# A nanobody interface on a NifU N-terminal domain protein

The target was a NifU N-terminal domain-containing protein from Gammaproteobacteria, a member of a family associated with iron-sulfur cluster assembly. The sequence used may represent one domain of the protein.

Target sequence: MKLLKNKQHDLYNTTVMDLFYRSRYCENNNKLKGVSIECKKSDVATGSILKLICKTENNKISSARYQVYGCPYLMASAEWLCETVQGKSASQLKKLKIMDLMKILSIPTERKSIILILEDVVDGIRLQL

The binder was a nanobody of 123 residues, numbered here sequentially along the chain and not by an antibody scheme.

Starting design: QVQLQESGGGLVQPGGSLRLSCAASGDVFFILRAGWYRQAPGHQRELVAVKGIVGSGVYTESVKGRFTISRDNARKMVYLQMNSLKPEDTAVYYCNAKVIVGSGPYAKIYEYWGQGTQVTVSS

Structure prediction before any mutation:
């Protein structure tokens, strides 16, 4: 079987990546087939930033990547989001239960704003589908 | 730093079962993605199974229905339950994980490999 996850990365060489800690850089633009759309949201109170970058095919998300700056809960949330949105249409994105992430990642109540950032980013992507 | 340590390999008869474990030690906040790879002599390392935060995992075709990847987030453990083992499953099995290191504002994401554990299925 070929590797089904191919570019969900980008920390293949931890030594090279140690210098730039919280954001995944796409070392190269993967100008693959499909339309590329993106949405970036931030929260000034926490200094948090989340950017979701998606390729689309047939009005569905064919791949997703992220850039993130913030606490480890936001980092894990961004990874979860990329896993979750793949293959989804706009209507399916609207139905996502992003609040469930609080339990999945044991996000403490005082960091509930992470859910709001994710909801905003997903809405931004959904409206571009 | 973070280390991945595999255990549970060994010698087993065809049709037998083994459970591999991978312990992530060090300043591990969360395992984002984990997988098992294997390498037999004279072959390239190949993916066996990979699992993200949710979902049932993705498996190479030759192990579907026989192998199950699972994880325990609280204990920072990754498992591979291997049932109905065949001689062609003989290989060194490696744990691989994408991990959030640290819990503070300078937490980082790294990828690690374990040293491997030998699985031998003798006819």
């Amino acid at each position: 079987m070929k590797l089904l996850k191919n570019k969900q990365h980008d920390l293949y060489n931890t030594t090279v990546m140690d210098l730039f800690y919280r954001s995944r850089y796409c070392e190269n633009n993967n100008k693959l087939k499909g339309v590329s759309i993106e949405c970036k949201k931030s929260d000034v109170a926490t200094g948090s930033i989340l950017k979701l970058i998606c390729k689309t095919e047939n009005n569905k998300i064919s791949s997703a990547r992220y850039q993130v700056y913030g606490c480890p809960y936001l980092m894990a949330s961004a990874e979860w989001l990329c896993e979750t949105v793949q293959g989804k249409s706009a209507s399916q994105l609207k139905k996502l239960k992003i609040m469930d992430l609080m339990k999945i990642l044991s996000i403490p109540t005082e960091r509930k704003s992470i859910i709001l950032i994710l909801e905003d980013v997903v809405d931004g992507i959904r409206l571009q589908l | 730093q973070v280390q991945l340590q595999e255990s549970g390999g060994g010698l087993v008869q065809p049709g037998g079962s083994l459970r591999l474990s991978c312990a992530a030690s060090g300043d591990v906040f969360f395992i984002l993605r984990a997988g098992w790879y294997r390498q037999a002599p004279g072959h390239q390392r190949e993916l066996v199974a990979v699992k993200g935060i949710v979902g049932s995992g993705v498996y190479t075709e030759s192990v579907k229905g026989r192998f199950t990847i699972s994880r325990d987030n609280a204990r920072k453990m990754v498992y591979l339950q291997m049932n109905s083992l065949k001689p062609e499953d003989t290989a060194v099995y490696y744990c691989n994980a994408k991990v959030i290191v640290g819990s503070g504002p300078y937490a980082k994401i790294y990828e690690y490999w374990g040293q491997g554990t030998q699985v031998t299925v003798s006819s």

The site on the target was mostly helical, running from P72 and Y73 through M75, A76, E79 and W80 to E83, with L105 nearby and Y69, G70 and C71 alongside. At the start, the binder's CDR1 lay against P72, Y73, A76, E79 and L105, its CDR2 against E79, W80 and E83, and its CDR3 against P72, M75, A76 and E79.

All structures were modeled, and every effect on binding is a prediction, not a measurement. Each trial was built on, and compared with, the best design so far, called the reference.

## Binder loops on the helical face

Trial 1 made the replacement I53R in CDR2. Binding-wise, the variant was predicted to be severely impaired. In the reference, I53 packed against the target's E79, W80 and E83, and its backbone formed a hydrogen bond to E83. With arginine, no reliable binding pose emerged. The neighboring glutamates might seem to invite a positive charge, but the result suggested that a branched hydrophobic side chain against W80 mattered more.

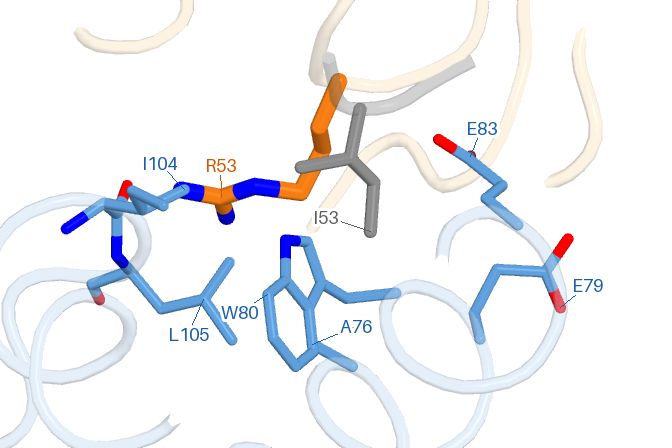
I53R laid onto the earlier pose near target E79, W80 and E83, with the old side chain in gray, the new one in orange and target residues in blue. In every panel, a dashed line is a polar contact in that particular model; the text counts only contacts that most of the models share.

Trial 2 combined F29V in CDR1 with I109S in CDR3. The model indicated that the pair weakened the interface. F29 had covered the target's P72 and Y73, whereas valine reached only P72, and S109 hardly met the M75 that isoleucine had packed against. The binder shifted and its I53 stopped packing on E83. New contacts, from binder F30 to A76, Y106 to Y69 and the P105 backbone to that of C71, evidently did not compensate. Neither replacement could be blamed alone.

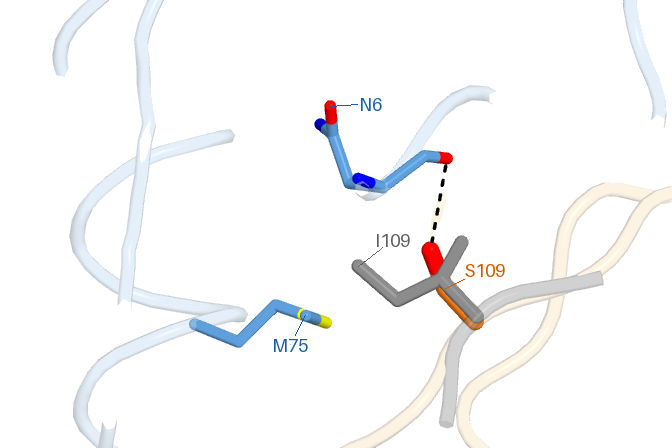
I109S near target N6 and M75, with the old binder laid onto the new pose.

Trial 3 paired F30K in CDR1 with I53R. Where these replacements were made, predicted affinity fell steeply. F30 had rested on the target's L105, a nonpolar partner poorly suited to lysine, and the variant had no credible pose. Because I53R had done the same alone, the trial revealed little about position 30.

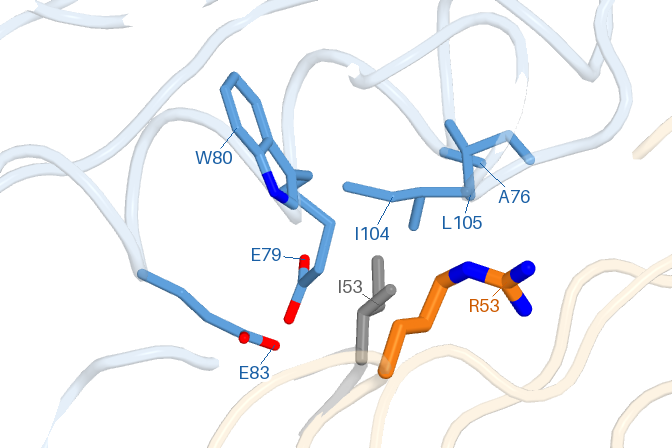
I53R laid onto the earlier pose among target A76, E79, W80, E83 and L105.

## CDR2 around E83

Trial 4 introduced G52H. In binding terms, the variant was predicted to be essentially unchanged. Glycine had only grazed the target's E83, while histidine packed against it, and a shift in pose brought binder A107 onto M75. The added contacts gave no clear advantage, and the starting design remained the reference.

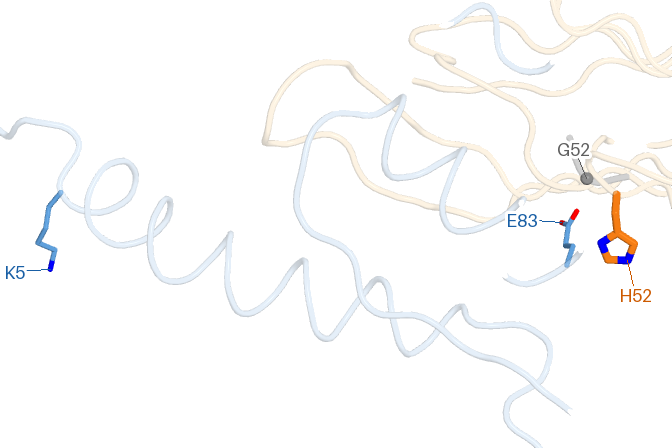
G52H with target K5 and E83.

Trial 5 combined V54R with I109V. According to the model, the two weakened the interface with the target. R54 kept the backbone hydrogen bond to E83, but exchanged valine's packing on W80 for packing on E83 and T84, and brought its positive charge close to the target's K88. In the shifted pose, V109 made only marginal contact with M75. Lost hydrophobic packing and charge repulsion were both plausible costs, although their shares could not be separated.

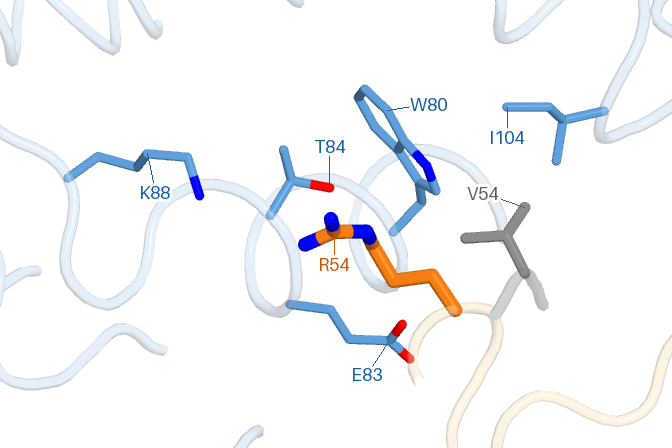
V54R with target W80, E83, T84 and K88.

Trial 6 tested I53S. With this replacement, the binder's expected affinity dropped sharply. The model again found no dependable pose, this time with a small, uncharged residue in place of the isoleucine that had packed on the target's E79, W80 and E83. Arginine's length and charge were therefore unlikely to be the whole explanation for trial 1. Both results pointed to a need for nonpolar bulk at position 53.

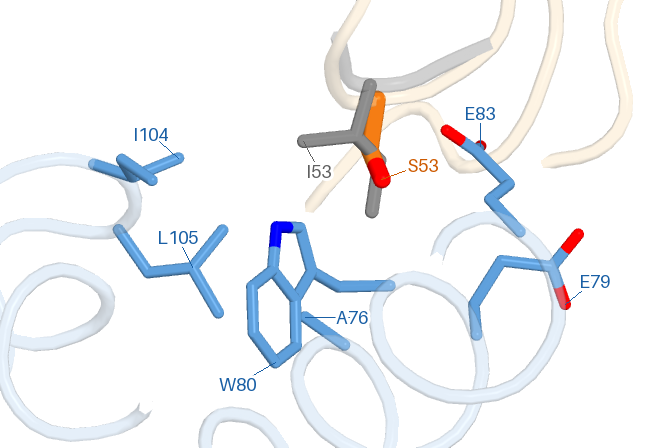
I53S laid onto the earlier pose near target E79, W80 and E83.

## The M75 and E83 sides of the site

Trial 7 made two replacements in CDR3, G102N and I109V. The variant's predicted binding was impaired. G102 had brushed the target's P72, whereas asparagine found no lasting partner, and V109 still packed on M75. As the pose moved, binder V54, Y106 and A107 gained contacts with E83, Y69 and M75, respectively, so the contacts did not readily explain the decline. Glycine may have allowed a loop shape less accessible to asparagine, but it was not replaced on its own.

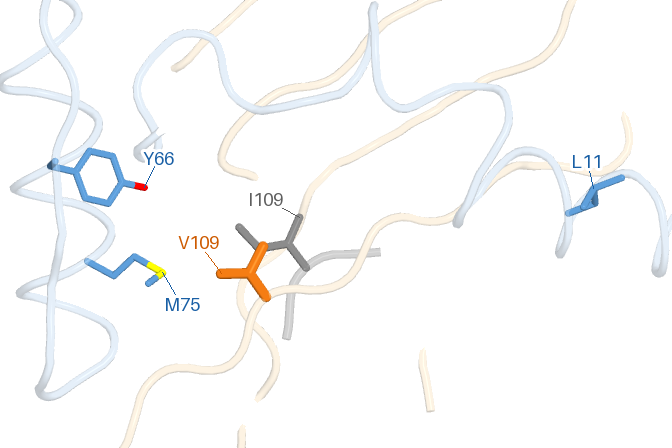
I109V with target L11, Y66 and M75.

Trial 8 combined G55R in CDR2 with I109S. The model indicated that this pair strengthened the interface. G55 had made no consistent contact, but R55 packed against the target's E83 and formed a hydrogen bond to it through the backbone. An arginine beside this acidic residue was chemically reasonable, although no salt bridge appeared. S109 largely gave up the contact with M75, while the repositioned binder placed F30 on A76 and Y106 on G70, and its P105 formed a backbone hydrogen bond with C71.

Since I109S had also been part of the weaker variant in trial 2, its own contribution remained uncertain. Both replacements were carried forward in the new reference.

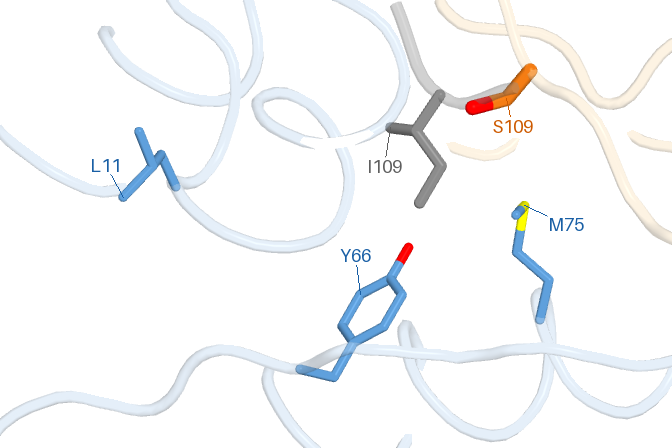
I109S with target L11, Y66 and M75.

## The flanks of CDR1 and CDR2

Trial 9 paired R33L with V58Q. Where these were made, predicted affinity was roughly preserved. R33 had skimmed the target's F20, whereas leucine packed on Y21, and Q58 lightly touched M17 where valine had no regular partner. The pose shifted, bringing binder L47 onto M17 and V50 onto Y21. Extending the interface over this nonpolar patch gave no net benefit, and neither replacement was kept.

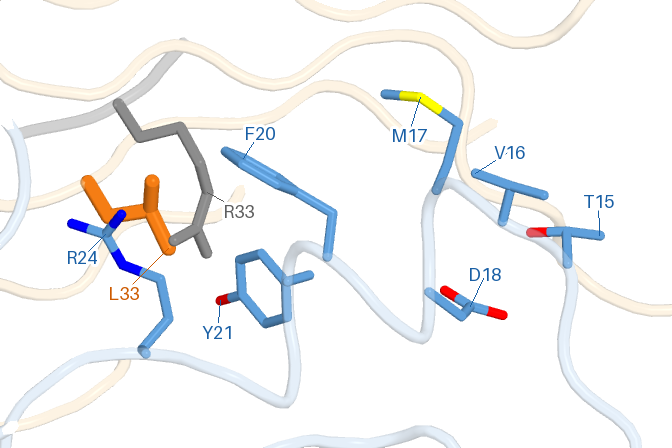
R33L with target M17, F20, Y21 and R24.

Trial 10 returned to G52H, now in a binder carrying R55 and S109. Binding-wise, the variant was predicted to be impaired. Histidine made no more than glycine's glancing contact with the target's E83, and the altered pose lost the backbone hydrogen bond from binder R55 to that residue. A replacement that had been neutral in trial 4 thus became costly, perhaps because it disturbed the loop arrangement that positioned R55.

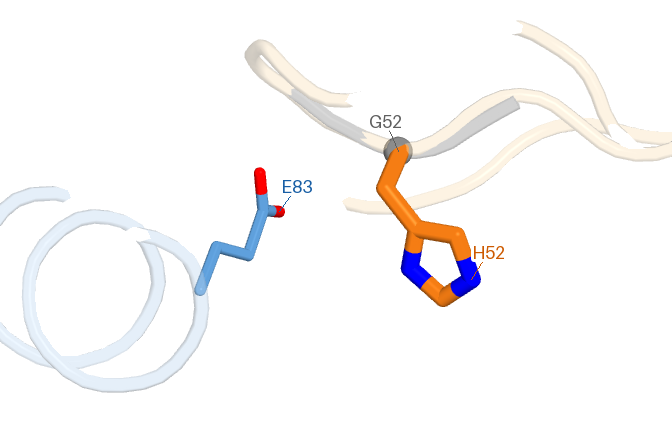
G52H beside target E83, with the old binder laid onto the new pose.

Trial 11 introduced F29D. In the model, it greatly weakened the interface with the target. The binder's phenylalanine had lain against the rings of P72 and Y73, and with aspartate no convincing pose was found. A short, charged side chain presumably could not reproduce that packing and would be costly to bury there.

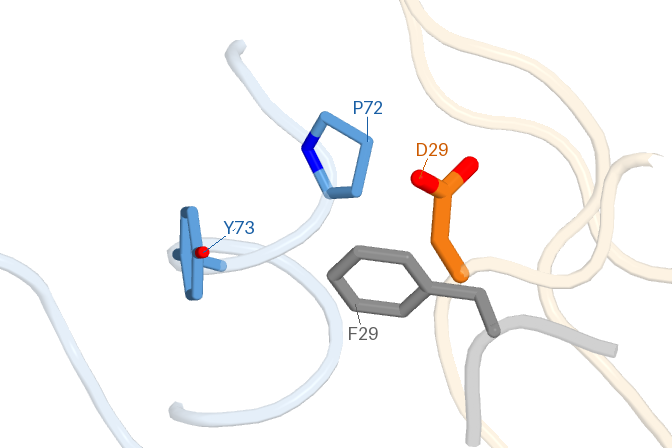
F29D with target P72 and Y73.

## CDR3 and CDR1 around G70 and M75

Trial 12 tested Y106P in CDR3. With this replacement, the binder's predicted affinity climbed. Tyrosine had packed on the target's Y69 and G70, whereas proline retained only Y69, and the backbone hydrogen bond between binder P105 and target C71 disappeared. The contacts alone did not account for the gain. Proline restricts the backbone and may have held the loop in a suitable shape while still offering a ring to Y69. This variant became the reference.

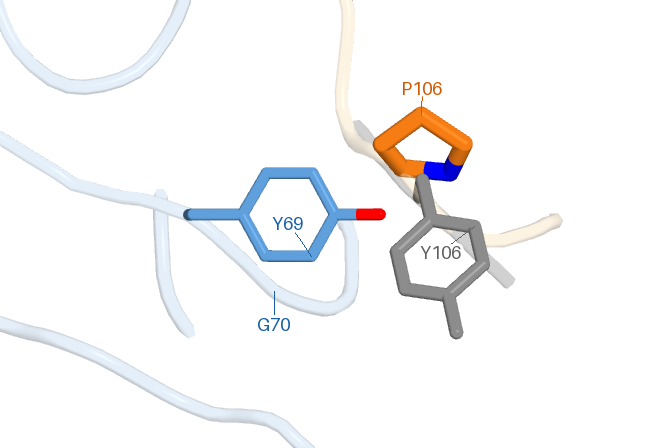
Y106P with target Y69 and G70, the old binder laid onto the new pose.

Trial 13 made the replacement K108V. As far as predicted binding went, the variant was about the same. The pose shifted, but lysine and valine alike lay only at the fringe of the target's M75, suggesting that this side chain contributed little. K108 was retained.

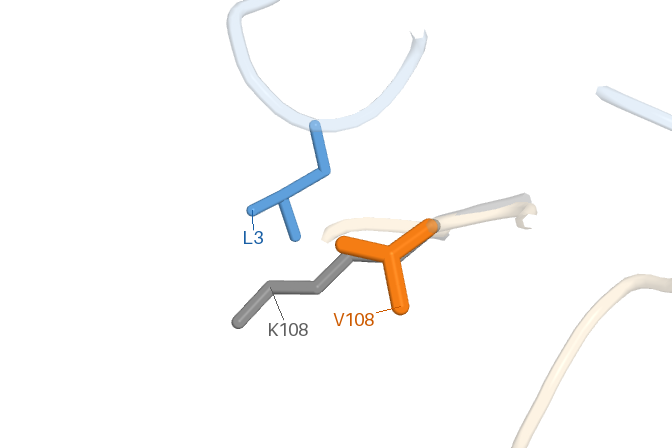
K108V near target L3, with the old binder laid onto the new pose.

Trial 14 introduced L32V in CDR1. The model suggested that it left the interface about as strong as before. Leucine had packed on the target's M75, A76 and E79, while the shorter valine reached only E79. In the adjusted pose, binder P105 gained contact with G70 and I53 lost its packing on E83. The smaller hydrophobic residue was apparently tolerated, but the reference kept L32.

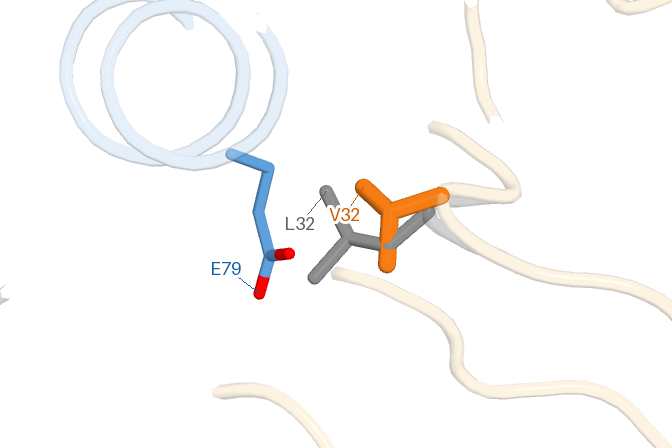
L32V beside target E79, with the old binder laid onto the new pose.

Trial 15 combined F29V with A107G. Where both were made, expected affinity plunged. In the reference, F29 covered the target's P72 and Y73, while A107 packed on P72 and M75 and formed a backbone hydrogen bond with G70. The variant had no trustworthy pose. Trimming both side chains probably uncovered too much of P72, and glycine may also have loosened CDR3. F29V had still allowed a pose in trial 2, but in a different background, so A107G could not be held solely responsible.

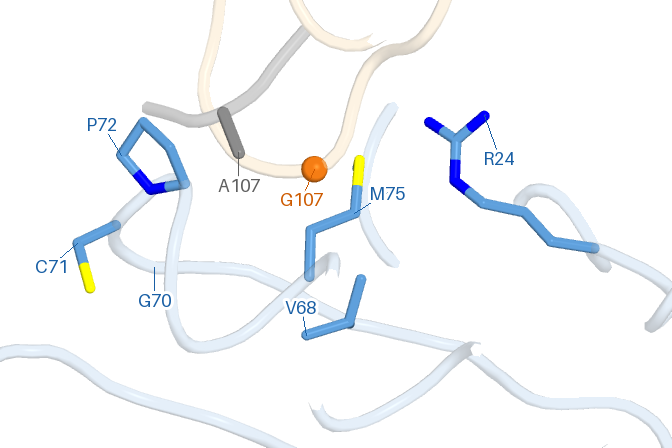
A107G laid onto the earlier pose near target G70, C71, P72 and M75.

## The assembled interface

The best design overall was the variant from trial 12, carrying G55R, Y106P and I109S. Its predicted binding was far better than that of the starting design, although confidence in the modeled interface was only moderate.

Final design: QVQLQESGGGLVQPGGSLRLSCAASGDVFFILRAGWYRQAPGHQRELVAVKGIVRSGVYTESVKGRFTISRDNARKMVYLQMNSLKPEDTAVYYCNAKVIVGSGPPAKSYEYWGQGTQVTVSS

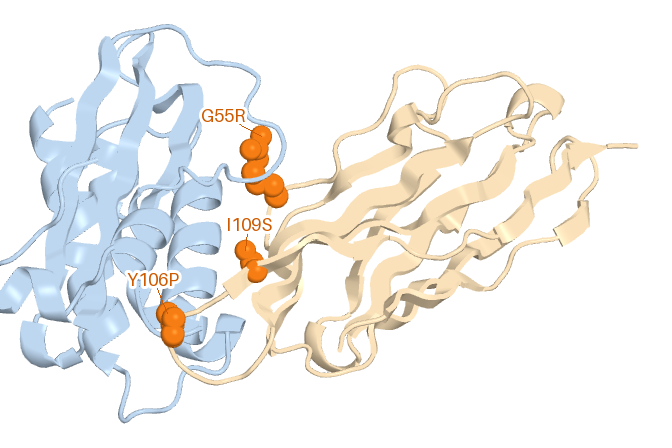
The whole final complex, with the target in pale blue, the binder in pale orange and the side chains that differ from the start as orange spheres.

## What the predictions favored

The predictions favored hydrophobic cover along the target's helical face. The clearest needs were a branched nonpolar residue at binder position 53, against E79, W80 and E83, and a large nonpolar residue, here phenylalanine, at position 29 against P72 and Y73. Binder F30, L32, V54 and I100 completed this surface, although F30 and V54 were replaced only in pairs and I100 was never varied.

At the ends of the site, the favored arrangement had backbone hydrogen bonds from binder residues 53 to 55 to the target's E83, with glycine at 52 and arginine at 55, the latter tested only together with S109. In CDR3, it had proline at 106 against Y69 and alanine at 107 beside G70, P72 and M75.

The changes to avoid were polar or charged residues at binder positions 29 and 53, shrinking 29 and 107 together, histidine at 52 alongside R55 and, less certainly, a positive charge at 54 near the target's K88. Added contacts at the periphery were not in themselves enough to improve predicted binding.